Client: The target is the MPN domain of eukaryotic translation initiation factor 3 subunit F from Bombyx mori: VKVHPVVLFQIVDAYERRNADSHRVIGTLWGTSDKGVVEVTNCFCVPHKEHADQVEAELNYAMDVYELNRRVNSSESIVGWWATGNEVTNHSSVIHEYYSRECREPVHVTLDTSLAGGRMGLRAYVCVPLG

The starting minibinder is: NWRELEFRFVWFREEMPRMKRLLRRRLEAEAAKADSDEEEERAKERLGAILEALIEYISDDVPEENLEELREEFEEALPEAVAKGRKARARRAN

Here is the predicted structure of the unmutated complex.
């Protein structure tokens, strides 16, 4: 996975803008996928709650924003989604399946914004079939 | 079942203006929230620490001159953001 540094800054900006009640922020990754190489060039935040039904509702909003953005920039598309934190949770699998409807092999990126030890941590994942 | 992928940063200088705008906007937003000199100073220190963590994290993939441009933007934007924040604070007090 190739990541543009501006995306890192956008994720941190989104985290810093978060509501005080939110423990994490999630959003959509935008870019290209070519010859199995994903390049993440942009991102945007998606409002969410940590309930399964509420998570799906917020993702429908994200798809509405995607369709409007696609009319402006047709060379790029959804390539996955991101979340702040350092863990892949039970809700991560639900969210990932939603993005799989719009992207064949979405990438999931986590960004640890805690600055533990004065460092950030980005990890990238794909979900593989069981069996 | 999740598989972790290798990743790397890919630098394009053309994205520097977007990064500078994000940084300046974050400074202005945090300065605007401060209701005291202590809050203002803590915000400056925290944002500085965040910027340095970001720079360190991308430092192997971004030319040093471009990393310095980000530091310079922070230092140049800080007095303006503080001035705007103090005006907003004074208006809230009235």
């Amino acid at each position: 996975v190739k990541v543009h540094p501006v995306v890192l800054f956008q994720i941190v900006d989104a985290y810093e803008r978060r509501n005080a009640d939110s423990h994490r922020v999630i959003g959509t990754l935008w870019g290209t996928s070519d010859k199995g190489v994903v390049e993440v060039t942009n991102c945007f935040c998606v409002p969410h709650k940590e309930h399964a039904d509420q998570v799906e509702a917020e993702l429908n909003y994200a798809m509405d924003v995607y369709e409007l953005n696609r009319r402006v920039n047709s060379s790029e598309s959804i390539v996955g989604w991101w979340a702040t934190g350092n863990e892949v949770t039970n809700h991560s699998s639900v969210i990932h399946e939603y993005y799989s409807r719009e992207c064949r092999e979405p990438v999931h990126v986590t960004l640890d914004t805690s600055l533990a030890g004065g460092r950030m941590g980005l990890r990238a994942y794909v979900c593989v079939p069981l069996g | 079942n999740w598989r972790e992928l290798e990743f790397r940063f890919v630098w394009f200088r053309e994205e520097m203006p977007r990064m500078k705008r994000l940084l300046r906007r974050r400074l202005e937003a945090e300065a605007a929230k401060a209701d005291s000199d202590e809050e203002e100073e803590r915000a400056k220190e925290r944002l500085g620490a965040i910027l340095e963590a970001l720079i360190e994290y991308i430092s192997d993939d971004v030319p040093e001159e471009n990393l310095e441009e980000l530091r310079e933007e922070f230092e140049e934007a800080l007095p303006e953001a503080v001035a705007k924040g103090r005006k907003a604070r004074a208006r809230r007090a009235n």

Consultant: Every structure and outcome here is a computed prediction, not a measurement.

Client: What does W2F do to predicted affinity for the target?

Consultant: Leaves it about the same, so the starting design remains the parent, the best design so far. Binder Trp2, on the first strand, lies against a broad target patch including Val88, His96, His108 and Tyr125. Phenylalanine covers most of it too, which suggests the smaller aromatic ring suffices.

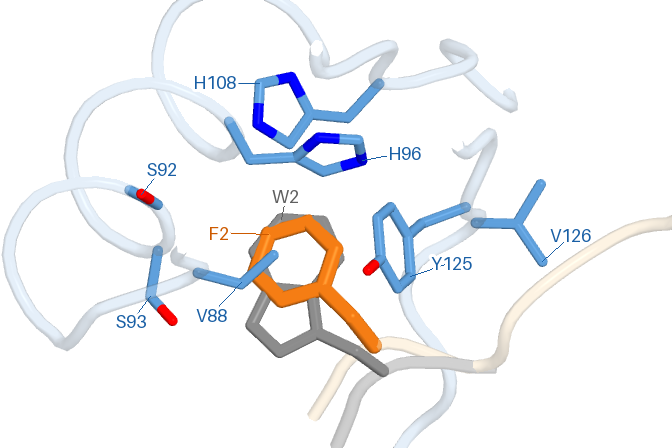
W2F near target Val88, His96, His108 and Tyr125, with the old side chain gray, the new one orange and target residues blue. In every panel, a dashed line is a polar contact in that particular model; the discussion ignores those that don't recur across predictions.

Client: Does F7L improve binding, or is it a liability?

Consultant: It's predicted to be a slight liability, and is dropped. Binder Phe7, on the second strand, touches target Val1 and Leu122. Leucine keeps Leu122 but trades Val1 for Val3, and may fit this hydrophobic spot a little less well.

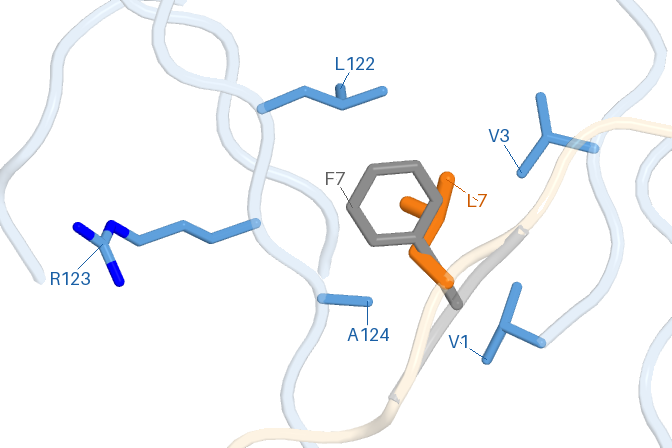
F7L with target Val1, Val3 and Leu122.

Client: Does R3Y push affinity up or down?

Consultant: Slightly down in the prediction, so the parent stays. Either residue on the binder's first strand makes a backbone hydrogen bond to target Val126 and rests against Val128. These unchanged contacts don't explain the decline.

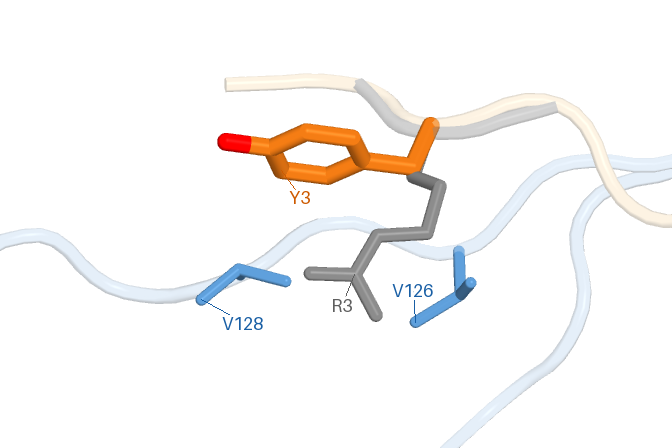
R3Y beside target Val126 and Val128.

Client: How does E15Y affect affinity?

Consultant: Predicted affinity hardly moves, and a tie keeps the parent. Binder Glu15, in the first helix, touches target His4 and Val6 and hydrogen-bonds to the histidine. Tyrosine keeps both contacts without the bond, so that bond appears dispensable.

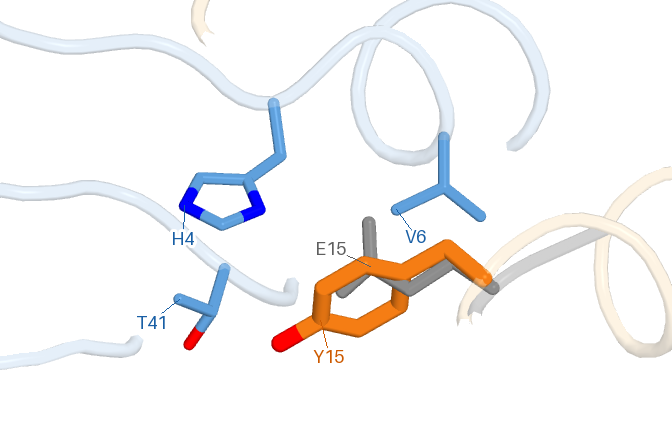
E15Y with target His4, Val6 and Thr41.

Client: Is L54I a help or a liability?

Consultant: Neither; it's modelled as neutral. Binder Leu54, in the second helix, meets target Leu8, Phe9 and Met120. Isoleucine loses Leu8 but reaches the other two, apparently enough hydrophobic cover.

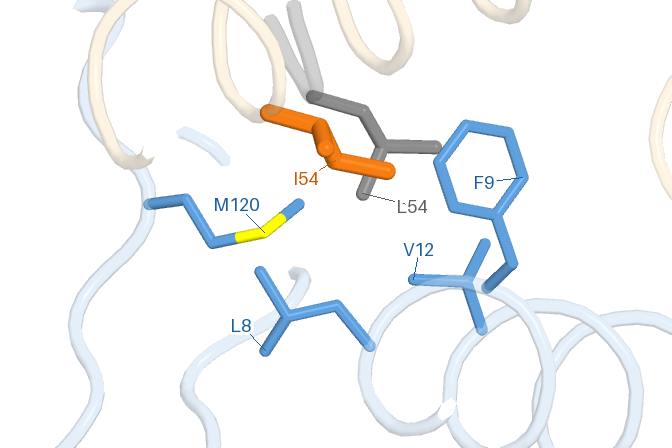
L54I among target Leu8, Phe9 and Met120.

Client: Which way does E4V move affinity?

Consultant: Neither direction, by prediction. Binder Glu4, on the first strand, forms a salt bridge with target Arg123 and leans on Tyr125. Valine retains only the tyrosine contact, suggesting the charge pair adds little.

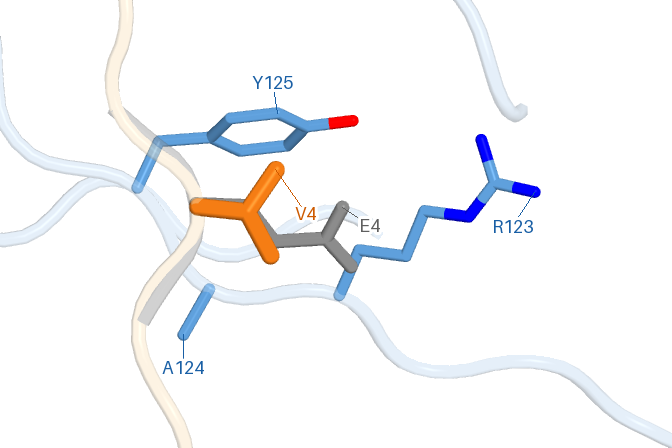
E4V next to target Arg123 and Tyr125.

Client: What does F7L/K33H do to affinity?

Consultant: Leaves the expected affinity about level. Binder Leu7 again exchanges target Val1 for Val3, now adding Ala124. In the binder's first helix, Lys33 only grazes target Glu16, and histidine finds no lasting contact. F7L alone is slightly worse, but these contacts don't show why the pair ties.

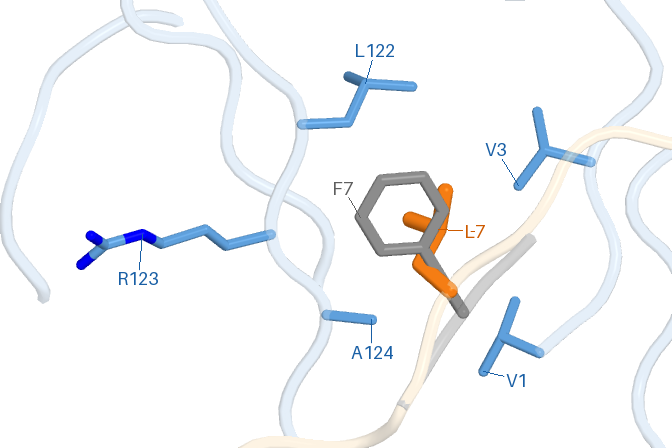
F7L, from F7L/K33H, with target Val1, Val3, Leu122 and Ala124.

Client: Does F9Y improve binding or harm it?

Consultant: It's a large predicted liability. Binder Phe9, on the second strand, nestles against target Val3, Pro5 and Leu8. Tyrosine has the same neighbours but brings a hydroxyl into nonpolar surroundings, where it probably sheds water without gaining a hydrogen-bond partner. Nearby binder Phe7 also shifts its contacts, possibly through crowding.

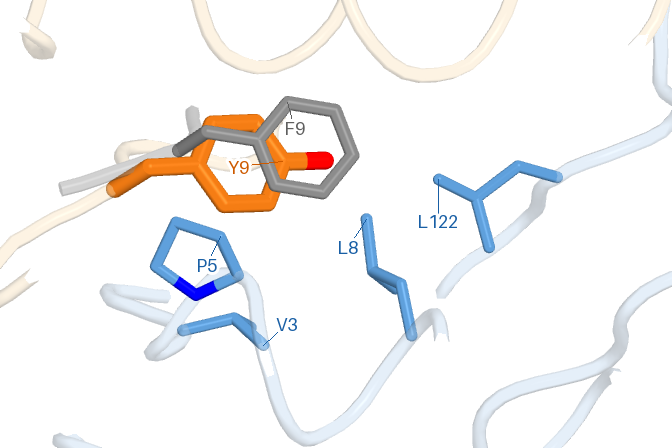
F9Y among target Val3, Pro5, Leu8 and Leu122.

Client: Does W2H send affinity up or down?

Consultant: Down, the prediction says. Of tryptophan's broad patch on the target, histidine keeps only Val88 and Tyr125. Since phenylalanine is tolerated here, the likely trouble is that histidine is too small and polar. The starting design is still the parent.

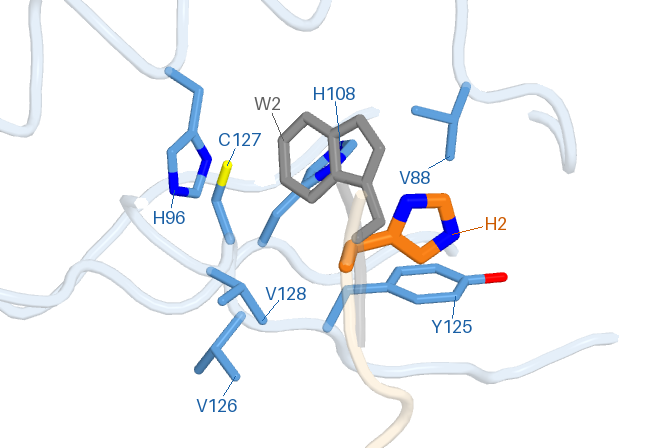
W2H with target Val88, His96, His108 and Tyr125.

Client: What effect does R26I have on affinity?

Consultant: It raises predicted affinity slightly, and this variant becomes the parent. Binder Arg26, in the first helix, makes a salt bridge with target Asp13 but also sits near the positive Arg17. Isoleucine instead rests on target Val12 and Asp13, while binder Arg25 gains contacts with Asp13 and Arg17. Less repulsion and new packing may outweigh the lost bridge.

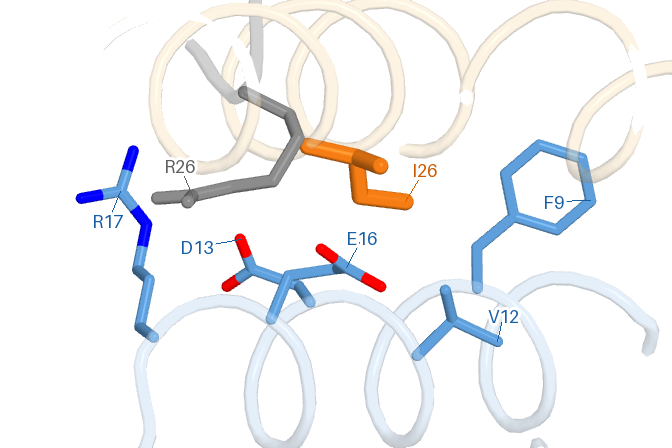
R26I near target Val12, Asp13, Glu16 and Arg17.

Client: Is A53S an improvement or a liability?

Consultant: It improves predicted binding and joins R26I in the parent. Binder Ala53, in the second helix, simply touches target Met120. Serine keeps that contact, reaches Arg119 and hydrogen-bonds to the Met120 backbone. Its hydroxyl plausibly anchors the helix to this target loop while adding little bulk.

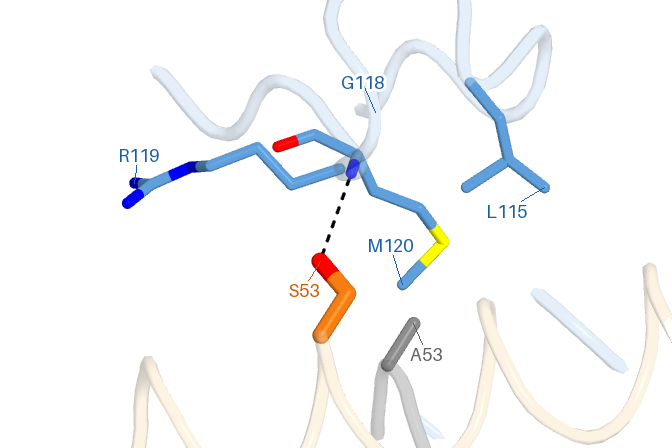
A53S beside target Leu115, Arg119 and Met120.

Client: Does R18L push affinity higher or lower?

Consultant: Neither, as modelled. Binder Arg18, in the first helix, touches target Val6 and hydrogen-bonds to Gln10 and Asn42. Leucine holds only Val6. Those bonds may be worth little, or new contacts elsewhere with target Leu115 may compensate.

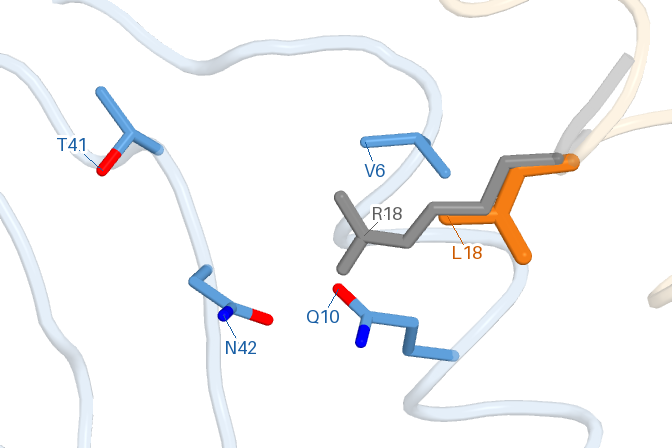
R18L with target Val6, Gln10 and Asn42.

Client: What happens to affinity with L5M?

Consultant: Little change is predicted. Binder Leu5, in the loop between the strands, makes a backbone hydrogen bond to target Ala124 and lies along Val107, Tyr125 and Val126. Methionine preserves all but Val107, so either hydrophobic side chain seems to serve.

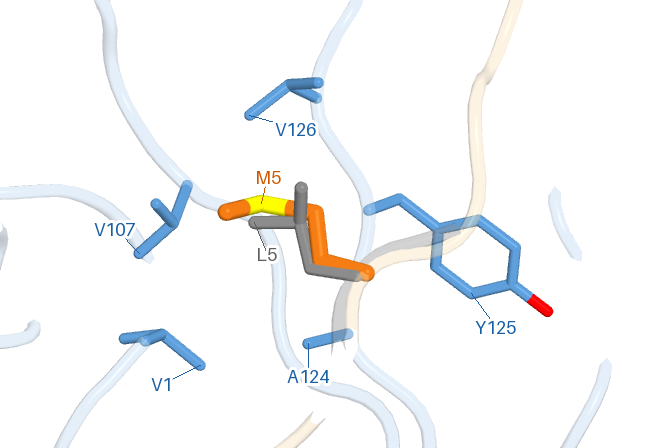
L5M among target Val107, Ala124, Tyr125 and Val126.

Client: Does E4Y help binding or hinder it?

Consultant: Neither; it's computed to be neutral. Tyrosine replaces the salt bridge to target Arg123 with a hydrogen bond and still touches Arg123 and Tyr125. Together with the valine round, this suggests binder position 4 is permissive.

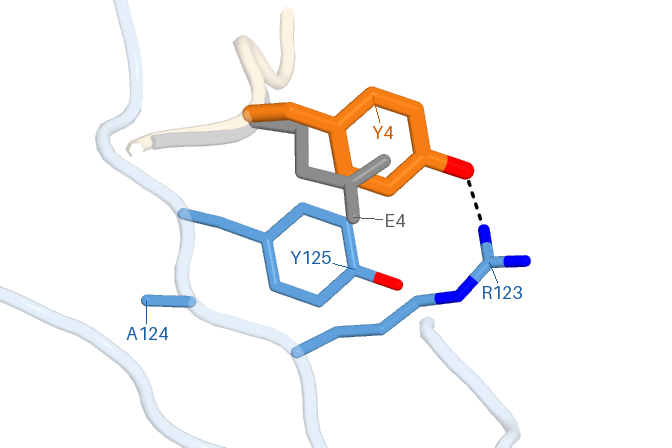
E4Y beside target Arg123 and Tyr125.

Client: Up or down for affinity with M19I?

Consultant: Neither direction, it seems from the prediction. Binder Met19, in the first helix, spans target Pro5, Val6 and Phe9. The shorter isoleucine gives up Pro5, but the remaining hydrophobic contacts appear sufficient.

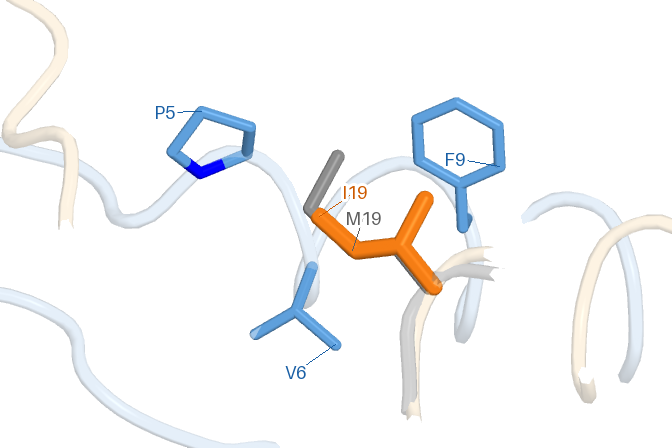
M19I with target Pro5, Val6 and Phe9.

Client: What does E6D/F7I do to affinity?

Consultant: Raises it slightly in the prediction, so both edits enter the parent. At binder loop position 6, aspartate keeps glutamate's backbone hydrogen bond to target Val1. Binder Ile7 retains target Val1, Val3, Leu122, Arg123 and Ala124 but loses Val109, while binder Leu5 regains Val1. Isoleucine's branching favors strands more than leucine's does, which might matter, but neither edit is tested alone, so the credit belongs to the pair.

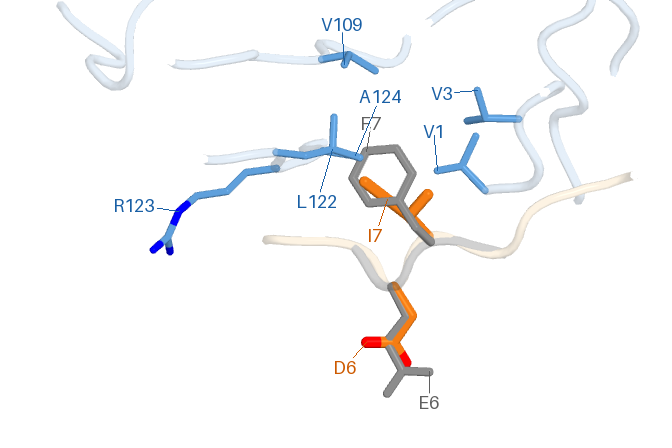
E6D/F7I near target Val1, Val3, Val109 and Leu122.

Client: Does Y57L improve binding, or is it a liability?

Consultant: Neither; the predicted effect is neutral. Binder Tyr57, in the second helix, hydrogen-bonds to target Arg119 and the backbones of Met120 and Leu122. Leucine loses those bonds and settles against target Leu8 and Leu122, so hydrophobic packing may make up the difference.

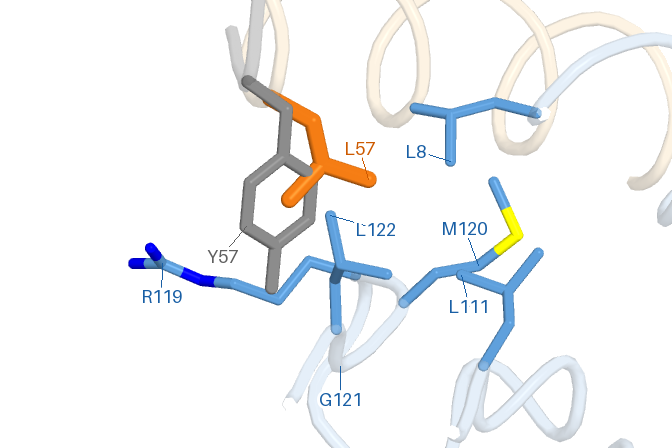
Y57L with target Leu8, Arg119, Met120 and Leu122.

Client: In which direction does N1G/R46T take affinity?

Consultant: Neither, according to the prediction. At the binder's tip, glycine keeps Asn1's backbone hydrogen bond to target Val128 but loses Leu130. In the second helix, binder Arg46 pairs with target Glu16 and hydrogen-bonds to the Thr113 backbone, whereas threonine merely brushes Leu115. The contacts don't explain why these losses cost so little.

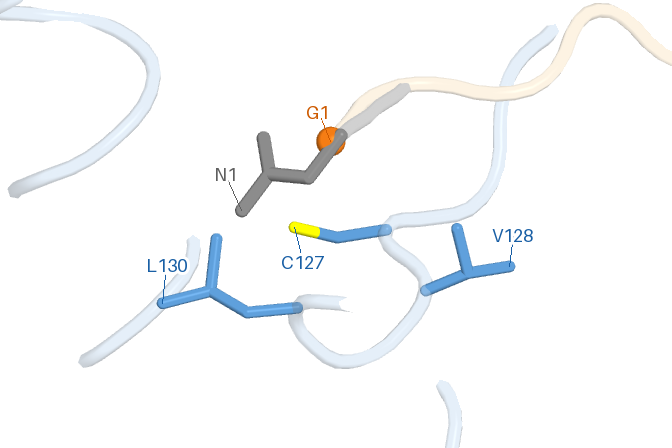
N1G, from N1G/R46T, with target Cys127, Val128 and Leu130.

Client: How does F12H change affinity?

Consultant: It leaves expected affinity much as it is. Binder Phe12, in the loop after the second strand, rests on target His4, which histidine scarcely reaches. That ring contact seems to contribute little, and the parent stays.

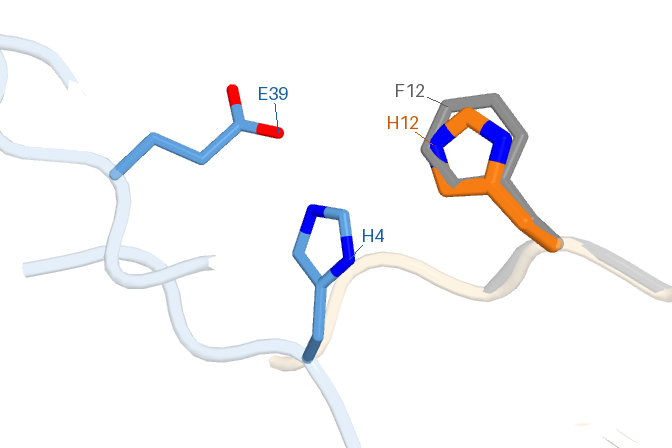
F12H near target His4 and Glu39.

Client: Which design comes out best overall?

Consultant: The one carrying E6D/F7I/R26I/A53S. It is predicted to bind far better than the start, with a confidently modelled interface. Its sequence is: NWRELDIRFVWFREEMPRMKRLLRRILEAEAAKADSDEEEERAKERLGAILESLIEYISDDVPEENLEELREEFEEALPEAVAKGRKARARRAN

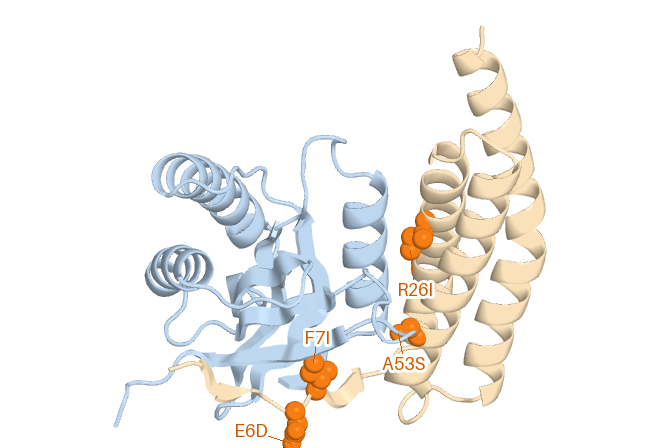
The whole complex, with the target pale blue, the binder pale orange and the E6D/F7I/R26I/A53S side chains as orange spheres.

Client: So what does this target want from a binder?

Consultant: The predictions favor an extended binder segment whose backbone pairs with target Val1, Val3, Ala124, Val126 and Val128, supported by hydrophobic side chains. Binder position 9 prefers phenylalanine against target Val3, Pro5 and Leu8, and position 2 takes tryptophan or phenylalanine. Position 5 accepts leucine or methionine, and position 7 does well as isoleucine alongside Asp6.

On the binder's helices, they favor isoleucine at 26 beside target Val12, serine at 53 bonding to the target's Met120 backbone, and hydrophobic residues at 19 and 54 around target Phe9. Binder positions 4, 12, 15, 18 and 57 tolerate the replacements tried, even where hydrogen bonds or a salt bridge disappear.

Above all, the predictions argue against adding a hydroxyl to the ring at binder position 9, then against a small polar ring at 2, and mildly against tyrosine at 3 or leucine on its own at 7.